Nanobody design against a Rhodococcus TfoX N-terminal domain-containing protein

A binder at this site had to cover a greasy surface of methionines and aromatic rings while accommodating the positively charged arginines and lysines nearby. The site spanned strands and loops of the target, a TfoX N-terminal domain-containing protein from an unclassified Rhodococcus.

Target sequence: MAYDELLADRVRDILTDQESLREHKMFGGLAFLVRDKMVVCVGTGSRALLVRVDGVREPEYLQREGAHHAVMGRDRSMGEGWITVDADALANDTALEFWVAAALAYNASRAG

Starting nanobody (VHH): EVQLVESGGGLVQPGGSLRLSCAASGRTDDIFISAWFRQAPGQEREFVAGIILIIEATLYADSVRGRFTNSRDNSKNTLYLQMNSLRAEDTAVYYCAATTDSDRLTIDDVDTYDYWGQGTLVTVSS

Predicted structure:
Amino acid sequence: MAYDELLADRVRDILTDQESLREHKMFGGLAFLVRDKMVVCVGTGSRALLVRVDGVREPEYLQREGAHHAVMGRDRSMGEGWITVDADALANDTALEFWVAAALAYNASRAG
Amino acid sequence: EVQLVESGGGLVQPGGSLRLSCAASGRTDDIFISAWFRQAPGQEREFVAGIILIIEATLYADSVRGRFTNSRDNSKNTLYLQMNSLRAEDTAVYYCAATTDSDRLTIDDVDTYDYWGQGTLVTVSS
């Protein structure tokens, strides 16, 4: 296994100013947590980024290029607000910054 | 080295509710995924609900989504399965399961789990 280290570096650069940033390896990927809650996870292959966002806004987010409702196992839903983004959709930095910002906004609303 | 003990099973009428508990002891900080499975007579164990603890992702079998809620208390040593709108087909022995292996990718496969409880019987009957 190796998660996409170049994508992980790009995510790390965006998150550099976050307090309590922590990285945790899992599923062959690298999860980024802010205040002990996941914001994004960099994976392997074509499902490049797992993003935790506000479930109320999920229908809006799913209209974006490369966004899919997140599943695991035999197509088991991860619940509302879990989105995967295809690697091809993250080629430019503006797209990646959008998803990380969406995750950070939800993370901030969960401050506890 | 992880021990799991289920409780909360019993007899309930269709449409009723029941809450199952799974108390974990031992090396509980090492648990990566916890799940509930169930087994009716003559059937294989089937996945009901699971949680990936570090990211708090909760997954459900289609047959229970919207009716069952998997949750965890703040101590992180007890998992709950709140079962609402119970139906006859929910009758089964319910098992709590856990793995400490963070490389597992198949949350709904019985072979993912190294530790199992003894089971608690839920009967949904008029």
């Amino acid at each position: 296994m190796a998660y996409d280290e170049l994508l992980a570096d790009r995510v790390r650069d965006i998150l550099t100013d976050q307090e309590s940033l922590r990285e945790h390896k899992m599923f062959g990927g690298l999860a980024f947590l802010v205040r002990d809650k996941m914001v994004v996870c960099v994976g392997t292959g074509s499902r490049a980024l797992l993003v935790r966002v506000d479930g109320v806004r999920e229908p809006e987010y799913l209209q974006r290029e490369g966004a899919h409702h997140a599943v695991m196992g035999r197509d088991r839903s991860m619940g509302e607000g879990w989105i995967t983004v295809d690697a091809d959709a993250l080629a430019n930095d503006t797209a990646l910054e959008f998803w990380v910002a969406a995750a950070l906004a939800y993370n901030a609303s969960r401050a506890g | 080295e992880v021990q799991l003990v289920e409780s909360g099973g019993g007899l309930v009428q269709p449409g009723g509710s029941l809450r199952l508990s799974c108390a974990a002891s031992g090396r509980t900080d090492d648990i990566f995924i916890s799940a509930w499975f169930r087994q009716a007579p003559g059937q294989e164990r089937e996945f009901v609900a699971g949680i990936i603890l570090i990211i708090e992702a909760t997954l459900y079998a289609d047959s229970v989504r919207g009716r069952f809620t998997n949750s965890r208390d703040n101590s992180k040593n007890t998992l709950y399965l709140q079962m609402n709108s119970l139906r006859a087909e929910d009758t089964a022995v319910y098992y709590c399961a856990a793995t400490t292996d963070s490389d597992r990718l198949t949350i709904d496969d019985v072979d993912t789990y190294d530790y199992w409880g003894q089971g608690t019987l839920v009967t949904v009957s008029s």

All structures and outcomes were computed, not measured, with each effect judged by comparing predicted interfaces. Numbering runs sequentially along each chain and follows no antibody scheme. Every change was made in the binder, and each candidate was built from and compared with the running best, initially the starting design.

1. I54W and L59E changed CDR2, where I54 lay against target H24 and L59 against target M72, R76, S77 and M78. The candidate came out far behind in the prediction. It could not be placed reliably, so its contacts were unknown. Tryptophan may have been too bulky, or glutamate too costly to bury beside methionines.

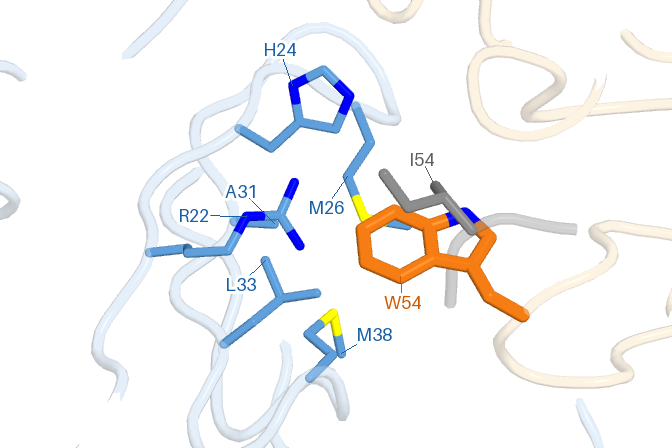
I54W near target H24, M26 and L33, with the old side chain in gray, the new one in orange and target residues in blue. Each close-up shows one of several predicted models, with close polar atoms joined by dashes; a bond that most other predictions lack is treated as absent in the text.

2. F32V shrank a CDR1 residue that rested on target M26 and F27, while I54Y replaced the isoleucine beside target H24. Predicted binding was much weaker, and no dependable arrangement of the complex emerged. Lost aromatic contact at 32 and crowding at 54 were both plausible causes.

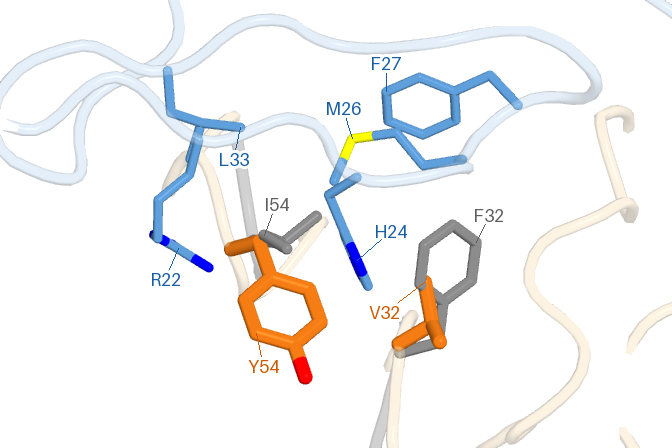
I54Y and F32V, with target H24, M26, F27 and L33.

3. I52Y and E56M altered CDR2, where I52 touched target F27 and M72 and E56 formed salt bridges with target K37 and R110. The modelled interface deteriorated sharply, leaving the binder's position uncertain. Methionine could not have kept the salt bridges, and tyrosine may not have fitted the space that isoleucine occupied.

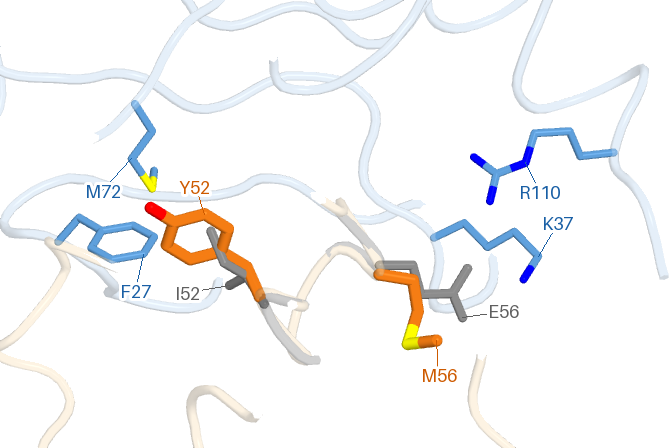
I52Y and E56M laid onto the earlier pose, with target F27, K37, M72 and R110.

4. T58P in CDR2 came with D108E in CDR3. T58 only grazed target S77, M78 and G79, whereas D108 hydrogen-bonded to target R74 and formed salt bridges with R74 and R76. Predicted binding was greatly reduced, with no trustworthy pose to inspect. Proline may have distorted the backbone, or the longer acid may have misaligned with the arginines.

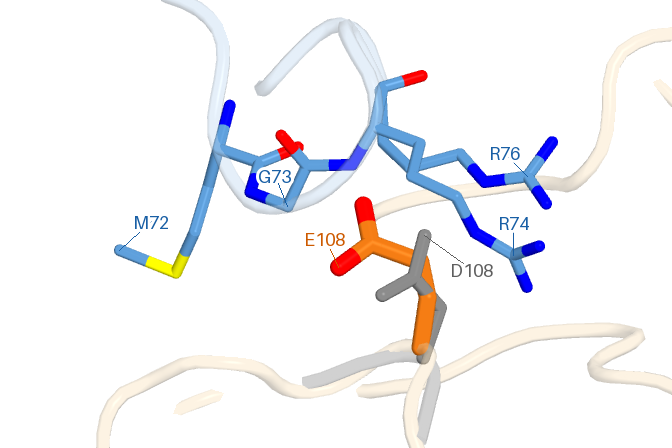
D108E laid onto the earlier pose, with target M72, G73, R74 and R76.

5. I54L reshaped the side chain touching target H24, and T106Y replaced a CDR3 residue with no consistent target contact. The modelled interface improved, and this candidate became the running best. L54 reached target L33 as well as H24, and Y106 settled against target G73, although binder L59 and I107 lost contact with target M72. Leucine's more distant branch point probably extended its nonpolar reach, and a flat ring can lie well against glycine, so either change could have helped.

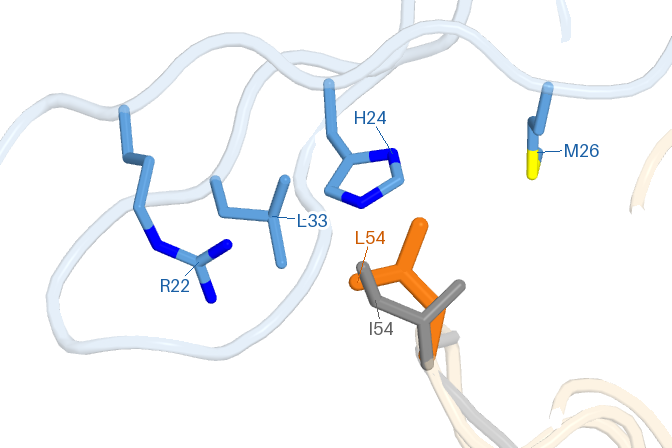
I54L, with target R22, H24, M26 and L33.

6. T58S trimmed a residue at the fringe of target S77 and M78, and Y106L removed the ring lying on target G73. This candidate came out behind in the prediction. S58 remained peripheral, and L106 only brushed G73. The looser contact suggested that a flat ring suited this loop better than a branched chain, though an effect of serine could not be excluded.

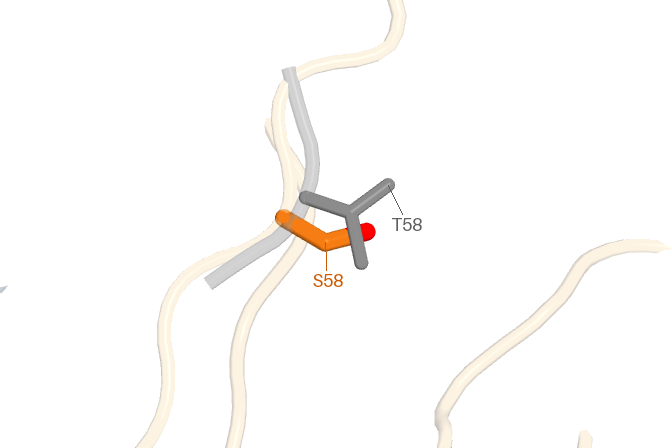
T58S, with no target residue near enough to be drawn.

7. F32Y added a hydroxyl to the ring contacting target M26 and F27, while L54I restored isoleucine where leucine met target H24 and L33. Predicted binding was far weaker, and the binder could not be positioned with confidence. Because the starting design had formed an interface with I54, suspicion fell more on the hydroxyl's nonpolar surroundings, but the reversion may have contributed.

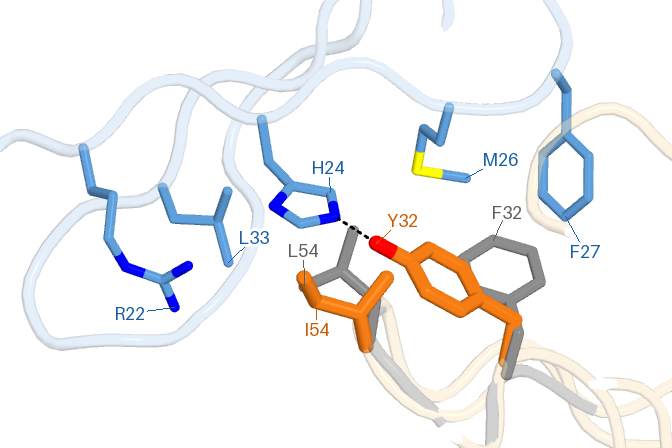
L54I and F32Y, with target H24, M26, F27 and L33.

8. L54G removed the side chain touching target H24 and L33, and Y106F took the hydroxyl from the ring over target G73. The prediction put this candidate far behind and gave no reliable contacts. Glycine, which sacrifices nonpolar surface and loosens the backbone, seemed the likelier cause, although it was not tested alone.

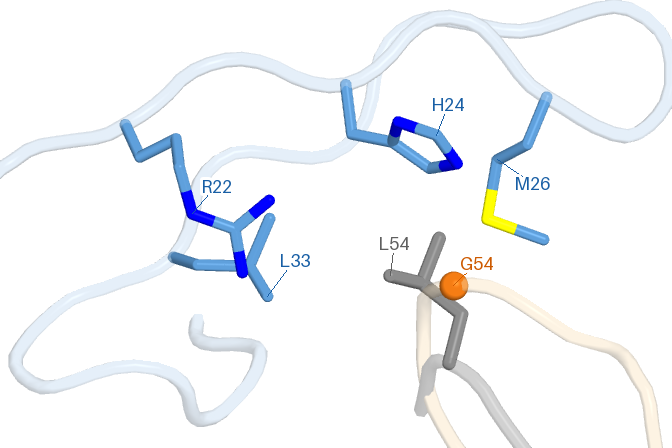
L54G, with target R22, H24, M26 and L33.

9. I52V shortened the CDR2 residue against target F27 and M72, and L105E put an acid in place of a CDR3 leucine that also touched F27. Predicted binding was improved, and both changes entered the running best. V52 and E105 kept those partners, while binder L59 regained target M72. Valine may have let its neighbours settle closer, and glutamate may have offered its carbon stem to F27 while complementing the site's positive charge.

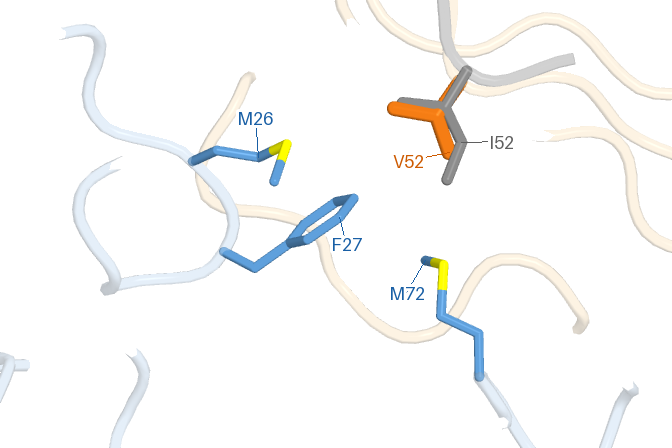
I52V, with target M26, F27 and M72.

10. I55W and L59Q changed CDR2, where I55 nestled among target M26, M38 and W82 and L59 lay along target M72, R76, S77 and M78. The modelled interface deteriorated severely, and the docking was unresolved. Tryptophan may have overfilled the space at 55, or glutamine may have been too polar for the methionines near 59.

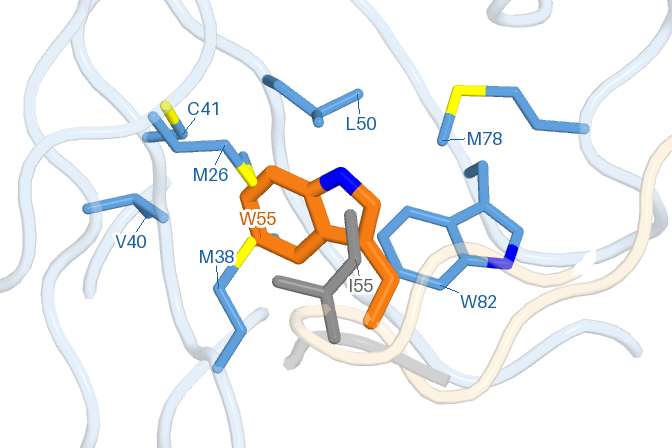
I55W laid onto the earlier pose, with target M26, M38, M78 and W82.

11. F32M replaced the ring on target M26 and F27, and D103Q changed a CDR3 residue that skimmed target F27 and G28. Predicted binding was reduced. M32 touched target H24 instead of the ring's former partners, while Q103 stayed marginal. Lost coverage of M26 and F27 was the more apparent explanation.

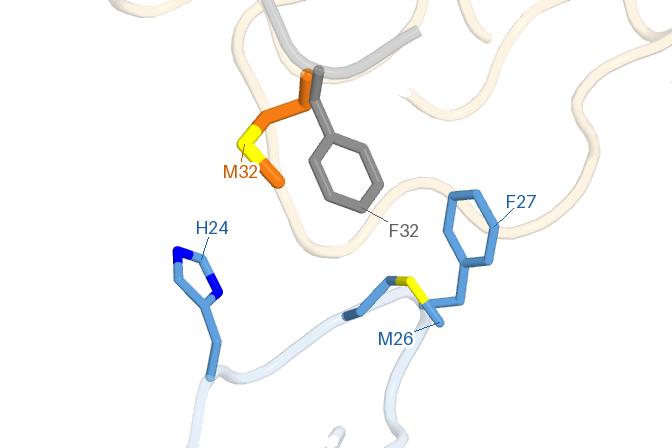
F32M, with target H24, M26 and F27.

12. I55Y replaced the isoleucine among target M26, M38 and W82, and T58E added charge at a position scarcely in contact with target S77 and M78. The candidate fell far behind in the prediction, without a credible placement. As with tryptophan, a large ring at 55 may have crowded the target, though the accompanying change again prevented a firm conclusion.

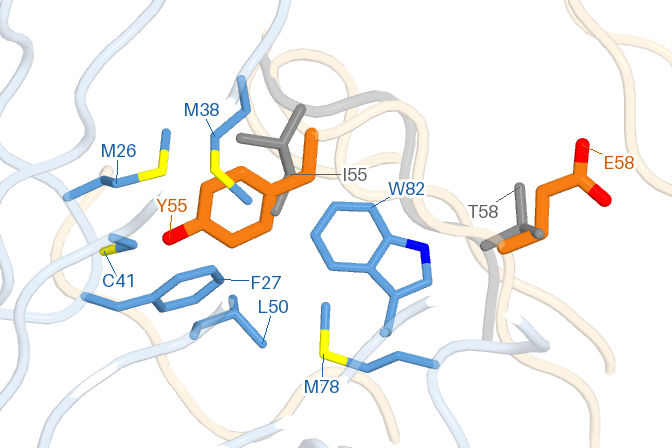
I55Y and T58E, with target M26, M38, M78 and W82.

13. A57L enlarged a CDR2 residue touching target W82, and R104S removed a CDR3 charge at the edge of target F27. Predicted binding was stronger, making this the running best. L57 contacted target M78 as well as W82, while S104 stayed peripheral. Binder I55 gained target F27, and the backbone of framework Y60 hydrogen-bonded to target R76. Against this, binder R65 approached the like-charged R76, binder E56 lost its salt bridge to target R110, and binder L59 left target M72. Fuller nonpolar contact, less positive charge in CDR3, or both may have outweighed these costs.

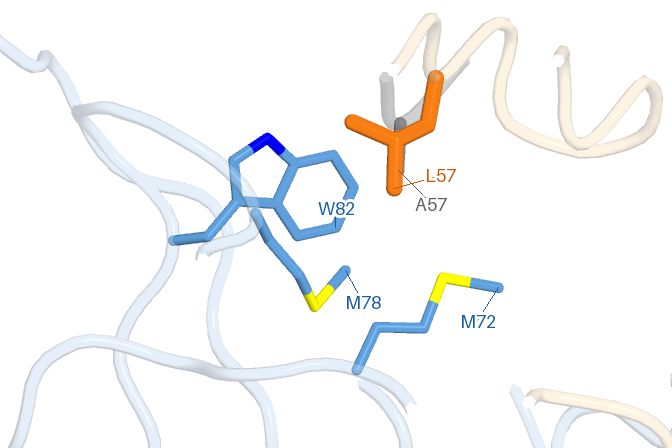
A57L, with target M72, M78 and W82.

14. L57A cut back the leucine on target M78 and W82, and D103N neutralized the aspartate bordering target F27 and G28. Predicted binding was essentially unchanged, and the running best was kept. A57 touched only W82. The surrounding contact shifts of candidate 13 were reversed, and binder L59 also picked up target S77. The two arrangements may have been nearly equivalent, which cautioned against crediting L57 alone for the earlier gain.

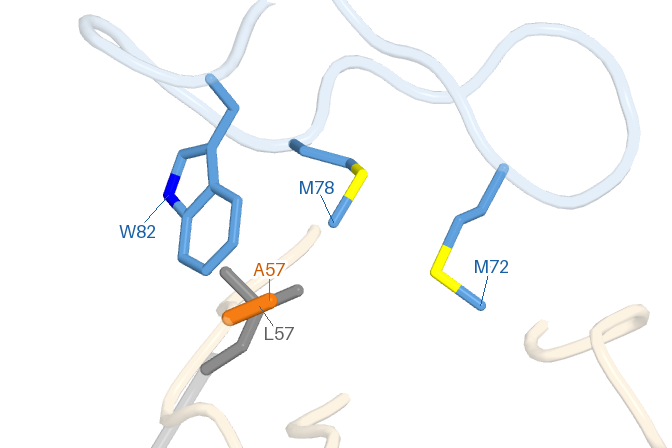
L57A, with target M72, M78 and W82.

15. D103N, at the margin of target F27 and G28, was paired with I107V, which shortened a CDR3 residue resting on target M72. The modelled interface deteriorated. Both new residues kept the old partners, but binder V52 lost target M72, binder L54 lost a contact it had acquired with target M26, and a backbone hydrogen bond between binder E105 and target G73 disappeared. Either change may have shifted CDR3 and with it the seating of the binder.

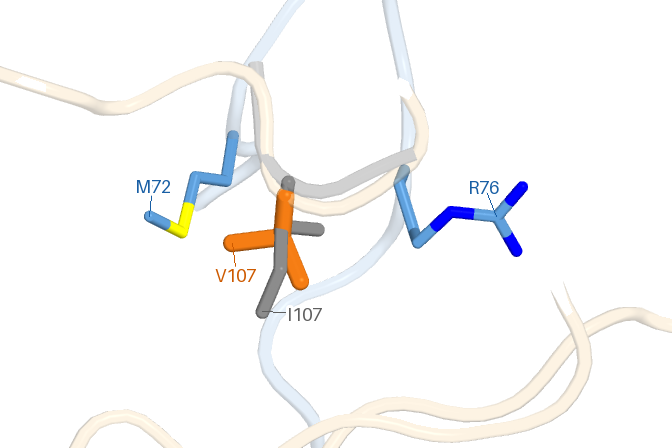
I107V, with target M72 and R76.

16. D103P and D109N removed acids from CDR3, where D103 lightly touched target F27 and G28 and D109 grazed target R74. Predicted binding was much weaker. P103 and binder I33 now lay against target F27, and binder E56 regained target R110, but N109 made no lasting contact. Binder F32 and L54 both lost target M26, and binder V52 lost target M72. Proline may have reshaped the loop at the expense of these nonpolar contacts, and the reduced negative charge may also have hurt.

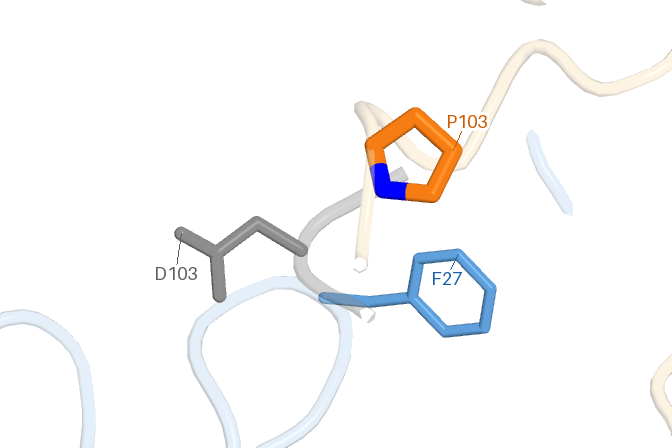
D103P beside target F27, with the old binder laid onto the new pose.

The overall best was candidate 13, carrying I52V, I54L, A57L, R104S, L105E and T106Y. It came out far ahead of the starting design in the prediction, and its interface was modelled with moderate confidence.

Final sequence: EVQLVESGGGLVQPGGSLRLSCAASGRTDDIFISAWFRQAPGQEREFVAGIVLLIELTLYADSVRGRFTNSRDNSKNTLYLQMNSLRAEDTAVYYCAATTDSDSEYIDDVDTYDYWGQGTLVTVSS

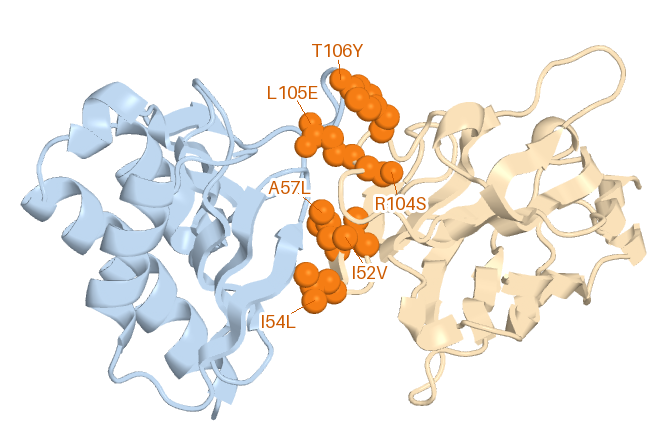
The whole final complex, with the target in pale blue, the binder in pale orange and side chains that differ from the start as orange spheres.

The predictions favored a binder that met the target's methionines and rings with aliphatic side chains from CDR2. V52 covered target F27 and M72, L54 covered target H24, M26 and L33, and I55 sat among target M26, F27, M38 and W82. Binder L57 and L59 extended this surface over target M78, although alanine at 57 did about as well alongside D103N. Rings were favored at binder F32, against target M26 and F27, and at binder Y106, along target G73 and R74.

Around this patch, the favored design paired D108 with target R74 and R76, held I107 against target M72 and rested framework F47 on R76. Backbone hydrogen bonds joined binder S102, E105 and Y60 to target F27, G73 and R76, respectively.

Because changes always came in pairs, advice on single positions remained an inference. The predictions disfavored candidates with large rings at binder positions 52, 54 or 55, glycine at 54, polar residues at 59, proline at 58 or 103, or replacements of F32, Y106, I107, D108 or D109. They favored close-fitting nonpolar side chains over the greasy surface, with acidic groups near the target's arginine-bearing loop.